Biochemist: The target is a NUDIX domain-containing protein from Bacillota.

Target sequence: MIKAIIIRNEKILLGKRNGTYQGKWCIPCGYVEWGEDVYDAVKRELLEETGLIIEPLDVYTVLSNFHNEEQHTVGIWFMAKEGGGELLVGDDLKEVRFFSFDDLPELAFPTDRVVLKRLKEDKLIC

Starting minibinder: SDEELLEEFRRLLEAALKNGSLEELRRAFKVFRKFVKRNGSESPRTKRMKRELRRAIKKILSQ

Predicted complex (target, then binder):
């Protein structure tokens, strides 16, 4: 599972889920498809979910996801840079917003909480 | 109208594929979201547009 960390003005981009864990928020994520380069997968998922054109940078961290007993995954969190454009937020696909650490919504995944805490400790979000 | 949105969507998508342009693709995505807002995410036309958009994204990114 790939994930993209987008930071604007010390706030983190989160997306509200419509399916599994409906109503809870996550760092934008998705799966790498067959024959798909991991960096292209990050770009594709962000464009599909948020309308943002992004450039993936370095991997921030890698964590194991054990929260779903039927499916264990490896999470790869990329730092990413906005390459232009504006956030395309719509009601019908996925709600996305920037949050400060102090105003975090209810999170879907425990590993995202670990990452958000590290980002705060690293002074990348406030 | 829905037909105007569909025409604009296809025009922008074709231009994006021709030019390899993520910015034109993003404009097509804006039109798609307007269509979804009017027609819902589950309509046959909406689903078709979503598939076309996804194919175009993958093609442009693989260049």
């Amino acid at each position: 599972m790939i994930k993209a960390i987008i930071i604007r003005n010390e706030k983190i981009l989160l997306g509200k889920r419509n399916g599994t864990y409906q109503g809870k928020w996550c760092i934008p994520c998705g799966y790498v498809e067959w024959g798909e380069d991991v960096y292209d997968a990050v770009k594709r998922e962000l464009l599909e979910e948020t309308g943002l054109i992004i450039e993936p940078l370095d991997v921030y961290t890698v964590l194991s996801n054990f929260h779903n007993e039927e499916q264990h995954t490896v999470g790869i969190w990329f730092m990413a840079k906005e390459g232009g454009g504006e956030l395309l937020v719509g009601d019908d696909l996925k709600e996305v917003r920037f949050f400060s650490f102090d105003d975090l919504p209810e999170l879907a995944f425990p590993t995202d909480r670990v990452v958000l805490k590290r980002l705060k400790e690293d002074k990348l979000i406030c | 109208s829905d037909e105007e949105l569909l025409e604009e969507f296809r025009r922008l998508l074709e231009a994006a594929l021709k030019n390899g342009s993520l910015e034109e693709l993003r404009r097509a995505f804006k039109v798609f979201r307007k269509f979804v807002k009017r027609n819902g995410s589950e309509s046959p036309r909406t689903k078709r547009m979503k598939r076309e958009l996804r194919r175009a994204i993958k093609k442009i990114l693989s260049q």

Structural biologist: Every structure and change in binding here is a prediction, not a measurement.

Biochemist: The first round changes a binder loop. With Ser41Lys, how would it fare against the starting design, our baseline?

Structural biologist: Likely on par, so the baseline stays. Neither version can be placed reliably on the target.

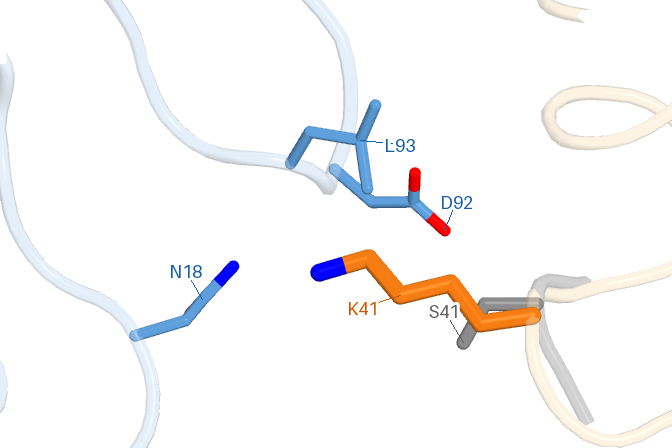
Ser41Lys is shown with the old side chain gray, the new one orange, and target Asn18, Asp92 and Leu93 blue. Throughout, dashed lines are the polar contacts of just the one model drawn; some don't hold up in repeat predictions, and the text doesn't count them.

Biochemist: Can Ile57Val, in the binder's third helix, out-bind the baseline?

Structural biologist: No, it is predicted to fall short. Valine is one carbon smaller, but without a trustworthy pose I can't tie that to a lost contact.

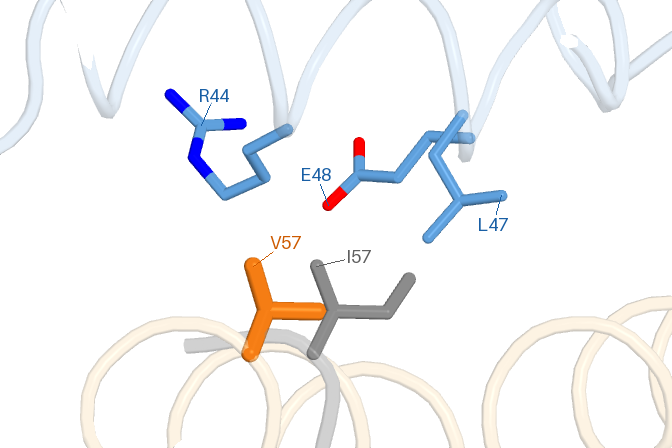
Ile57Val is shown with target Arg44, Leu47 and Glu48.

Biochemist: Does Lys18Ala, in the first helix, bind less well than the baseline?

Structural biologist: No, it is expected to bind just as well. Removing this charge leaves the pose unresolved.

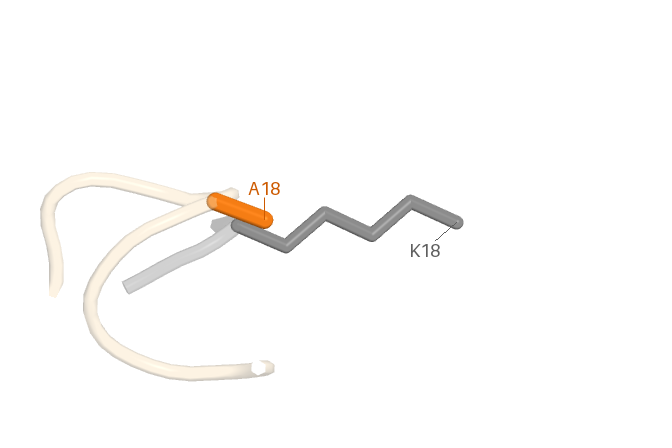
Lys18Ala is shown with no target residue near enough to draw.

Biochemist: Does Glu24Ile/Arg26His/Arg33His/Ile57Val, spanning the second and third helices, improve binding, or is it a liability?

Structural biologist: It's a predicted liability, again with no reliable pose. Ile57Val does worse alone and may contribute, but I can't separate the other effects.

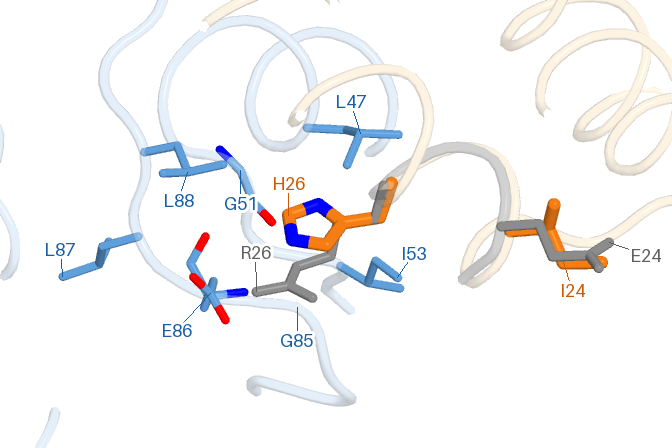
Arg26His and Glu24Ile are shown with target residues including Leu47, Ile53 and Glu86.

Biochemist: Were the binder to carry Arg26Gln, how would it fare?

Structural biologist: Likely level with the baseline. Glutamine stays polar while dropping the charge, and the binder's placement remains uncertain.

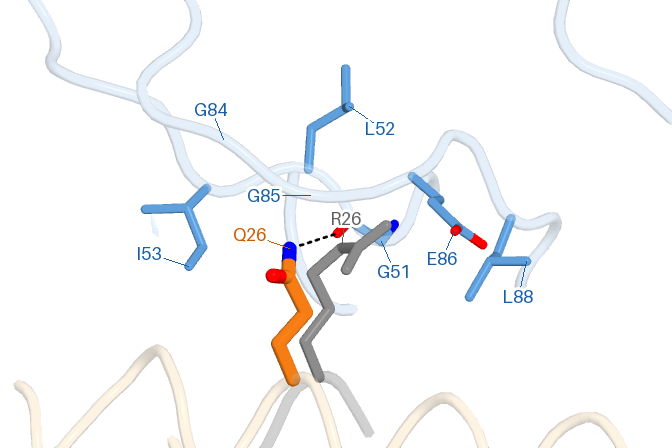
Arg26Gln is shown with target residues including Gly51, Ile53 and Glu86.

Biochemist: Can Arg33Tyr out-bind the baseline?

Structural biologist: No, the prediction is a tie. An aromatic ring here doesn't settle the pose either, so we keep the starting sequence.

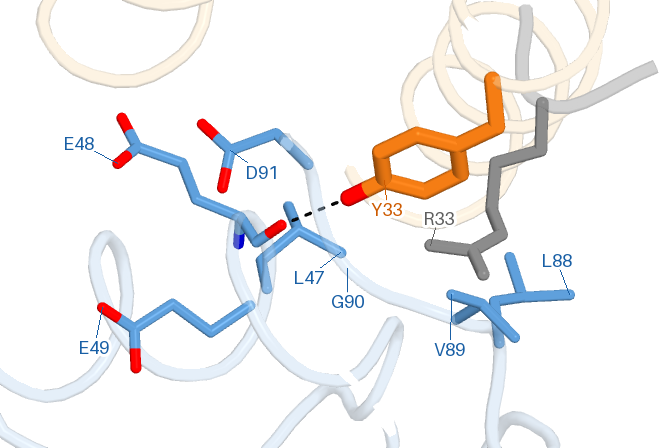
Arg33Tyr is shown with target residues including Leu88, Val89 and Asp91.

Biochemist: Does Lys58Met, in the third helix, bind less well than the baseline?

Structural biologist: No, it is predicted to bind better, and becomes the baseline. A credible pose emerges, with binder Met58 against target Glu33, Glu36 and Arg44. Methionine is flexible and uncharged, so it may lie along the carbon portions of those side chains without the repulsion lysine could meet from Arg44.

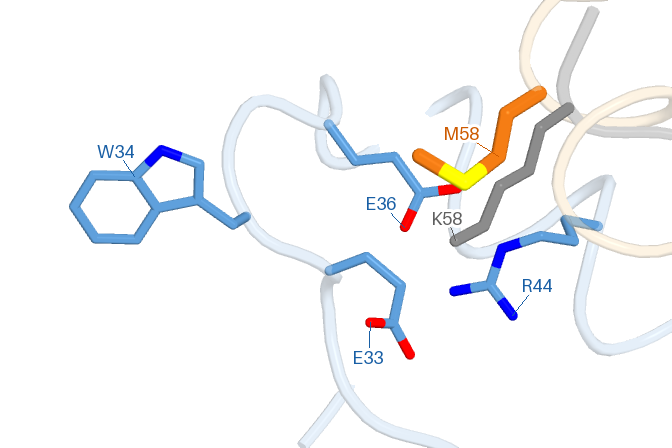
Lys58Met is shown with target Glu33, Trp34, Glu36 and Arg44.

Biochemist: Binder Phe32, in the second helix, has no consistent target contact. Does Phe32Arg improve binding, or is it a liability?

Structural biologist: It greatly improves predicted binding and is carried forward. Binder Arg32 and its neighbor Arg33 both form salt bridges with target Asp91, while binder Phe29 shifts from target Leu88 to Leu47. The bridges from binder Lys50 to target Asp92 and binder Arg54 to target Glu45 disappear. I infer that pairing charges at Asp91 outweighs those losses.

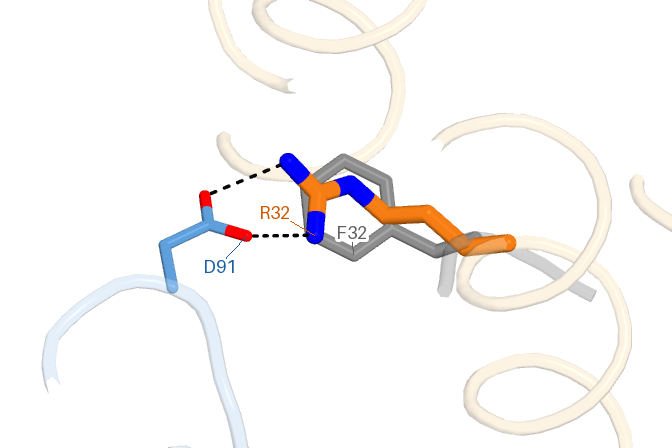
Phe32Arg is shown with target Asp91.

Biochemist: Binder Glu23 meets target Ile53, and binder Lys30 grazes target Glu86 and Leu88. Besides its bridge, binder Arg33 contacts the target loop from Leu88 to Gly90, while binder Ile57 rests on target Arg44, Leu47 and Glu48. How would Glu23Leu/Lys30Arg/Arg33Leu/Ile57Gln fare?

Structural biologist: Likely far worse than the baseline, and the pose becomes uncertain. Losing a salt bridge and making a packing residue polar are plausible causes, though this round isolates neither.

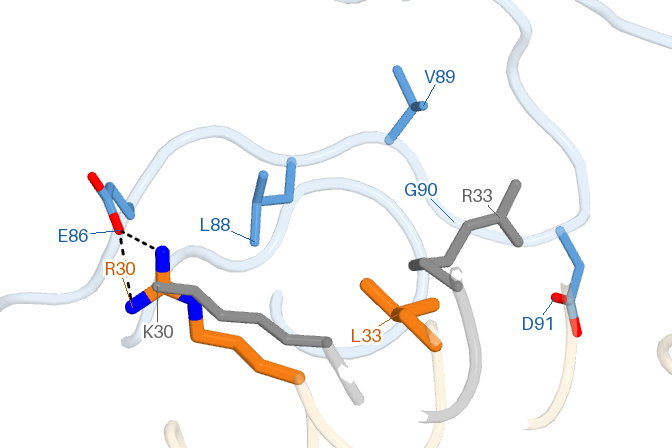
Arg33Leu and Lys30Arg are shown with target residues including Glu86, Leu88 and Asp91.

Biochemist: Binder Leu61, late in the third helix, lies against target Asp40, Lys43 and Arg44. Can Leu61Lys out-bind the baseline?

Structural biologist: No, it is predicted to fall far short, with no dependable pose. Lysine probably gives up hydrophobic packing while bringing a positive charge beside the target's Lys43 and Arg44.

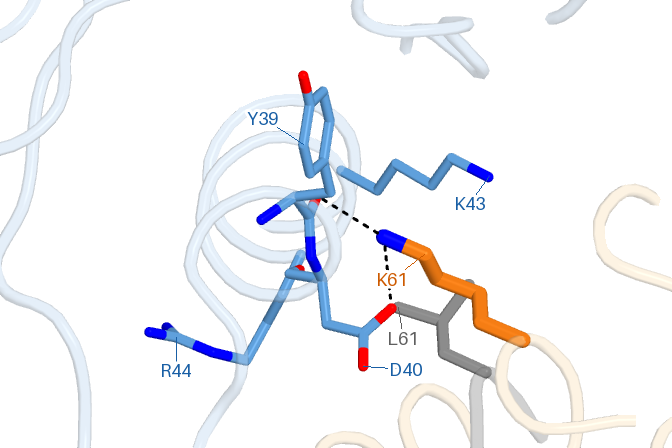
Leu61Lys is shown with target Tyr39, Asp40, Lys43 and Arg44.

Biochemist: Binder Leu22 touches target Leu47 and Ile53, and binder Arg54 bridges to target Glu33 and Glu48. Binder Ile57 and Leu61 line the target helix bearing Arg44. Does Leu22Phe/Arg54Pro/Ile57Val/Leu61Ser bind less well than the baseline?

Structural biologist: Yes, far less well in the prediction, and it can't be placed reliably. Proline removes the charge and may distort the helix, while valine and serine offer less packing surface. No single mutation can take the blame.

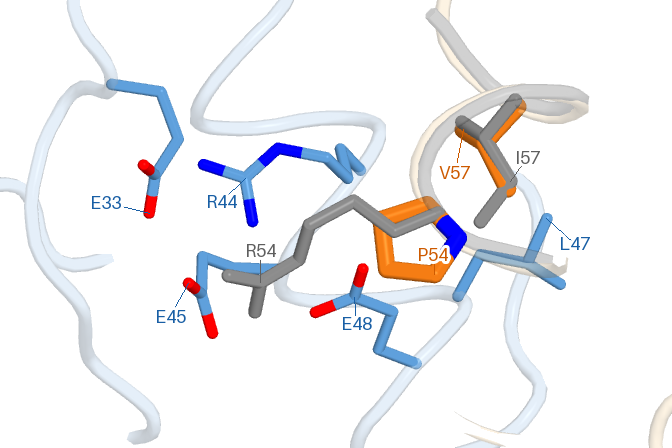
Arg54Pro and Ile57Val are laid onto the earlier design's pose, with target residues including Glu33, Arg44 and Glu48.

Biochemist: Binder Arg54 reaches those glutamates but also presses against the like-charged target Arg44. Does Arg54Asn improve binding, or is it a liability?

Structural biologist: It's a large predicted liability. Asparagine only brushes those residues, apparently too short and lacking the charge to replace the bridges. Binder Ile57 also loses target Glu48, and binder Met58 loses target Arg44.

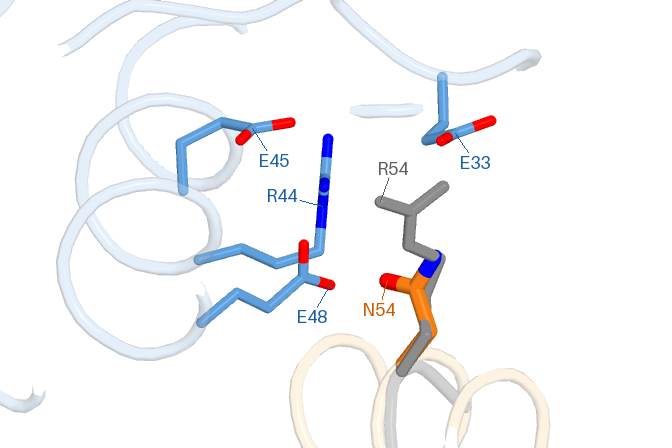
Arg54Asn is shown with target Glu33, Arg44, Glu45 and Glu48.

Biochemist: Binder Arg33 touches the target's Leu88 and Gly90, hydrogen-bonds to its Val89 backbone and bridges to its Asp91. How would Arg33Ile fare?

Structural biologist: Likely worse than the baseline. Isoleucine keeps only the contact with target Leu88. New packing of binder Lys50 on target Asp91 and binder Met58 on target Glu33 seems not to repay the lost polar bonds.

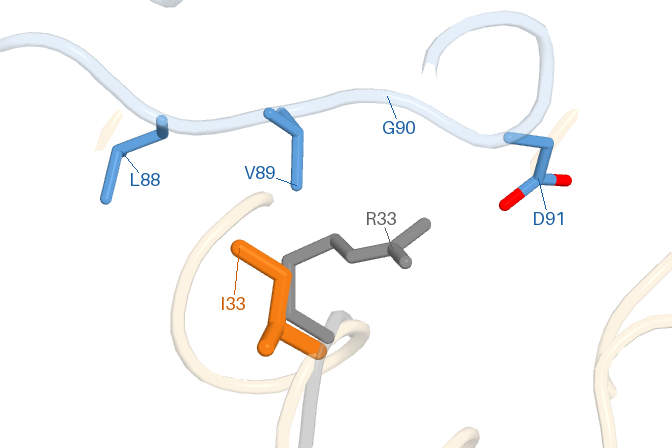
Arg33Ile is shown with target Leu88, Val89, Gly90 and Asp91.

Biochemist: Binder Ile57 sits on target Arg44, Leu47 and Glu48. Can Ile57Phe out-bind the baseline?

Structural biologist: No, its computed binding falls far short. The ring touches target Lys43, Arg44 and Leu47. Binder Arg54 gains packing on target Glu48, but binder Met58 loses target Arg44. Since the smaller valine also does worse, I suspect this spot needs isoleucine's size and shape.

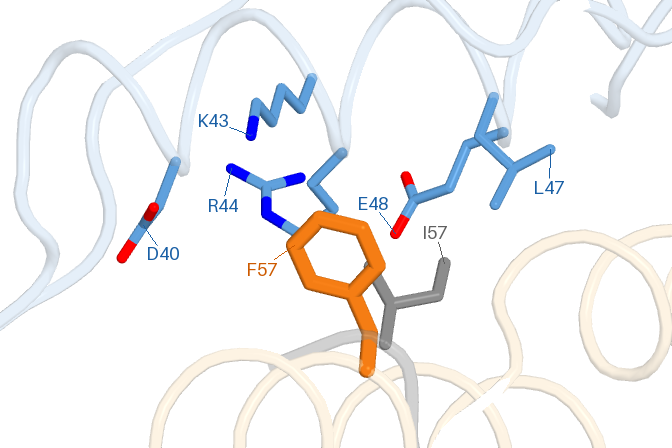
Ile57Phe is shown with target residues including Lys43, Arg44 and Leu47.

Biochemist: Binder Phe29 rests on target Leu47 and Glu48, and binder Ser41 skims target Asp91. The binder's Leu53 has no stable partner, and its Arg54 holds the glutamate bridges. Does Phe29Leu/Ser41Lys/Leu53Phe/Arg54Lys bind less well than the baseline?

Structural biologist: No, it is predicted to bind better, and all four mutations enter the baseline. Binder Phe53 now covers target Leu47 and Glu48, and the binder's Leu29 and Leu25 also meet that leucine. Binder Lys41 lies against target Asp91 and hydrogen-bonds to its backbone. Binder Lys54 bridges only to target Glu33, still near target Arg44. Binder Arg26 loses target Gly85, and binder Ile57 loses target Glu48.

Closer packing around target Leu47 and the added backbone bond may both help, but the credit can't be divided. Ser41Lys alone is neutral in the starting design.

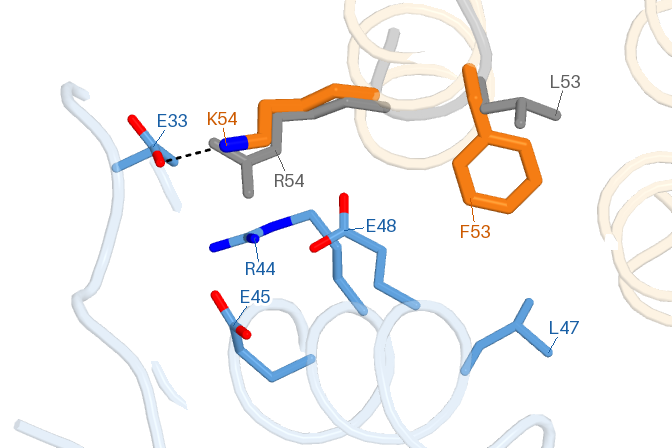
Arg54Lys and Leu53Phe are shown with target residues including Glu33, Leu47 and Glu48.

Biochemist: In this baseline, binder Arg33 just leans on target Val89. Does Arg33His improve binding, or is it a liability?

Structural biologist: Neither; it's predicted to be neutral and isn't kept. Histidine touches target Leu88 instead. Binder Arg26 trades its bond to the target Gly51 backbone for contact with target Gly85, and binder Leu25 leaves target Leu47. Arginine is probably more replaceable here now that it no longer bridges to target Asp91.

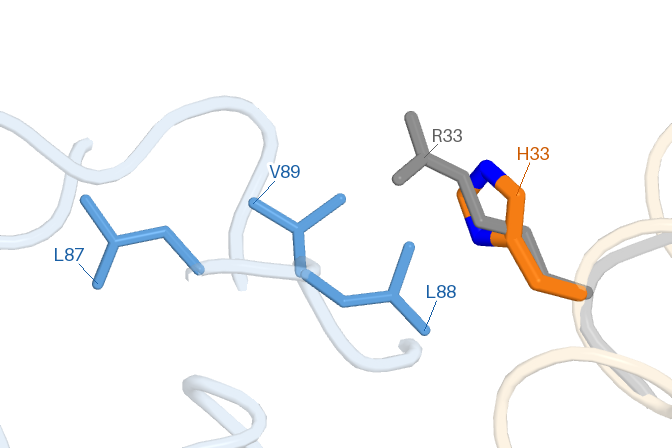
Arg33His is shown with target Leu87, Leu88 and Val89.

Biochemist: Binder Ser62, near the C-terminus, scarcely reaches target Asp40. Were the binder to carry Ser62Asn, how would it fare?

Structural biologist: Likely worse than the baseline. Asparagine makes the same glancing contact, and binder Arg26 gains target Gly85, so the contacts don't explain the drop.

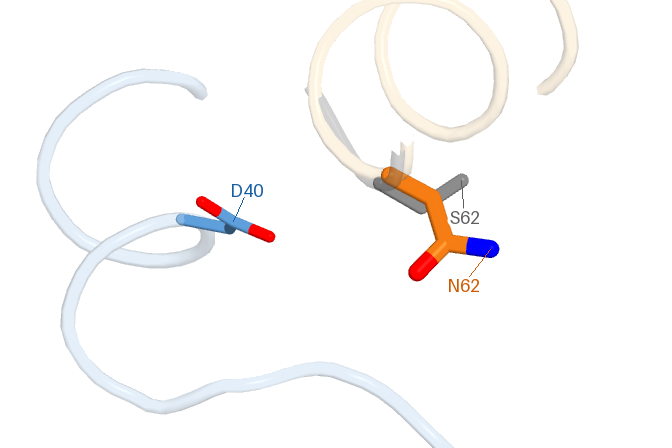
Ser62Asn is shown with target Asp40.

Biochemist: Binder Ile60, in the third helix, makes no lasting target contact. Can Ile60Val out-bind the baseline?

Structural biologist: No, it is expected to tie, so the baseline stands. Binder Leu25 slips off target Leu47, but valine itself stays clear of the interface, which may be why the trim is tolerated.

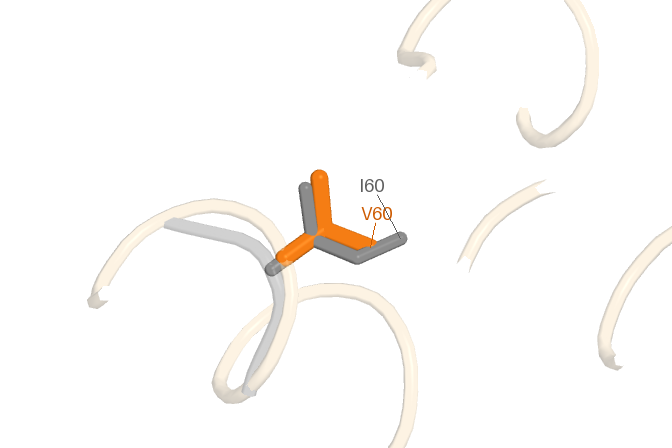
Ile60Val is shown with no target residue near enough to draw.

Biochemist: Binder Lys54 pairs with target Glu33 but sits close to the positive target Arg44. Does Lys54Met bind less well than the baseline?

Structural biologist: Yes, predicted binding is weaker. Methionine packs against both residues but cannot form the salt bridge. Amid other packing shifts, binder Lys50 loses its bridge to target Asp91, and binder Arg26 its bond to target Gly51. As with asparagine, losing the charge here seems to cost more than any relief from repulsion gains.

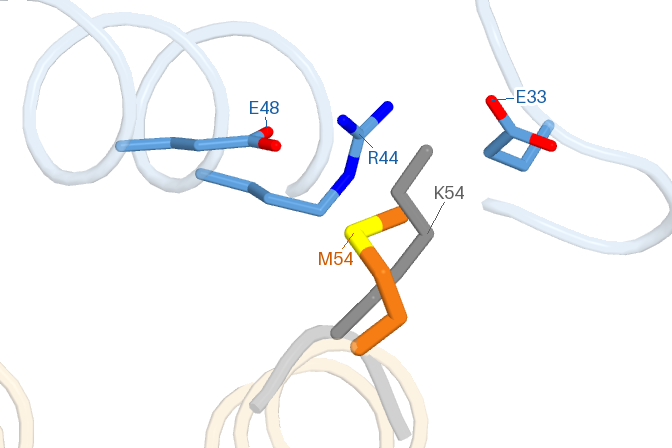
Lys54Met is shown with target Glu33, Arg44 and Glu48.

Biochemist: Which design comes out best overall?

Structural biologist: The one carrying Phe29Leu/Phe32Arg/Ser41Lys/Leu53Phe/Arg54Lys/Lys58Met. It is predicted to bind far better than the start, with a confidently modelled interface.

Its sequence: SDEELLEEFRRLLEAALKNGSLEELRRALKVRRKFVKRNGKESPRTKRMKREFKRAIMKILSQ

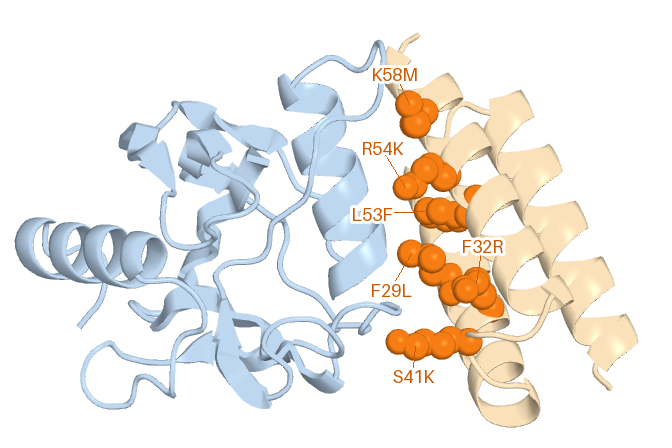
The whole final complex shows the target pale blue, the binder pale orange, and side chains that differ from the start as orange spheres.

Biochemist: So what does this target want from a binder?

Structural biologist: The predictions favor hydrophobic packing flanked by positive charges. Binder Ile57, Met58 and Leu61 lie around target Arg44, where even charged side chains offer carbon surface to pack against. Binder Leu25, Leu29 and Phe53 gather on target Leu47, while binder Leu22 and Arg26 cover target Ile53, though those contacts aren't tested singly in this pose.

Long, positive side chains suit the surrounding acids. Binder Arg32, whose introduction alone gives a large predicted gain, joins binder Lys41 and Lys50 at target Asp91. Binder Lys30 pairs with target Glu86, and lysine or arginine at binder position 54 reaches target Glu33.

On the binder, the predictions argue against lysine at 58 or 61, an uncharged residue at 54, a smaller or bulkier replacement for Ile57 and, for unclear reasons, asparagine at 62.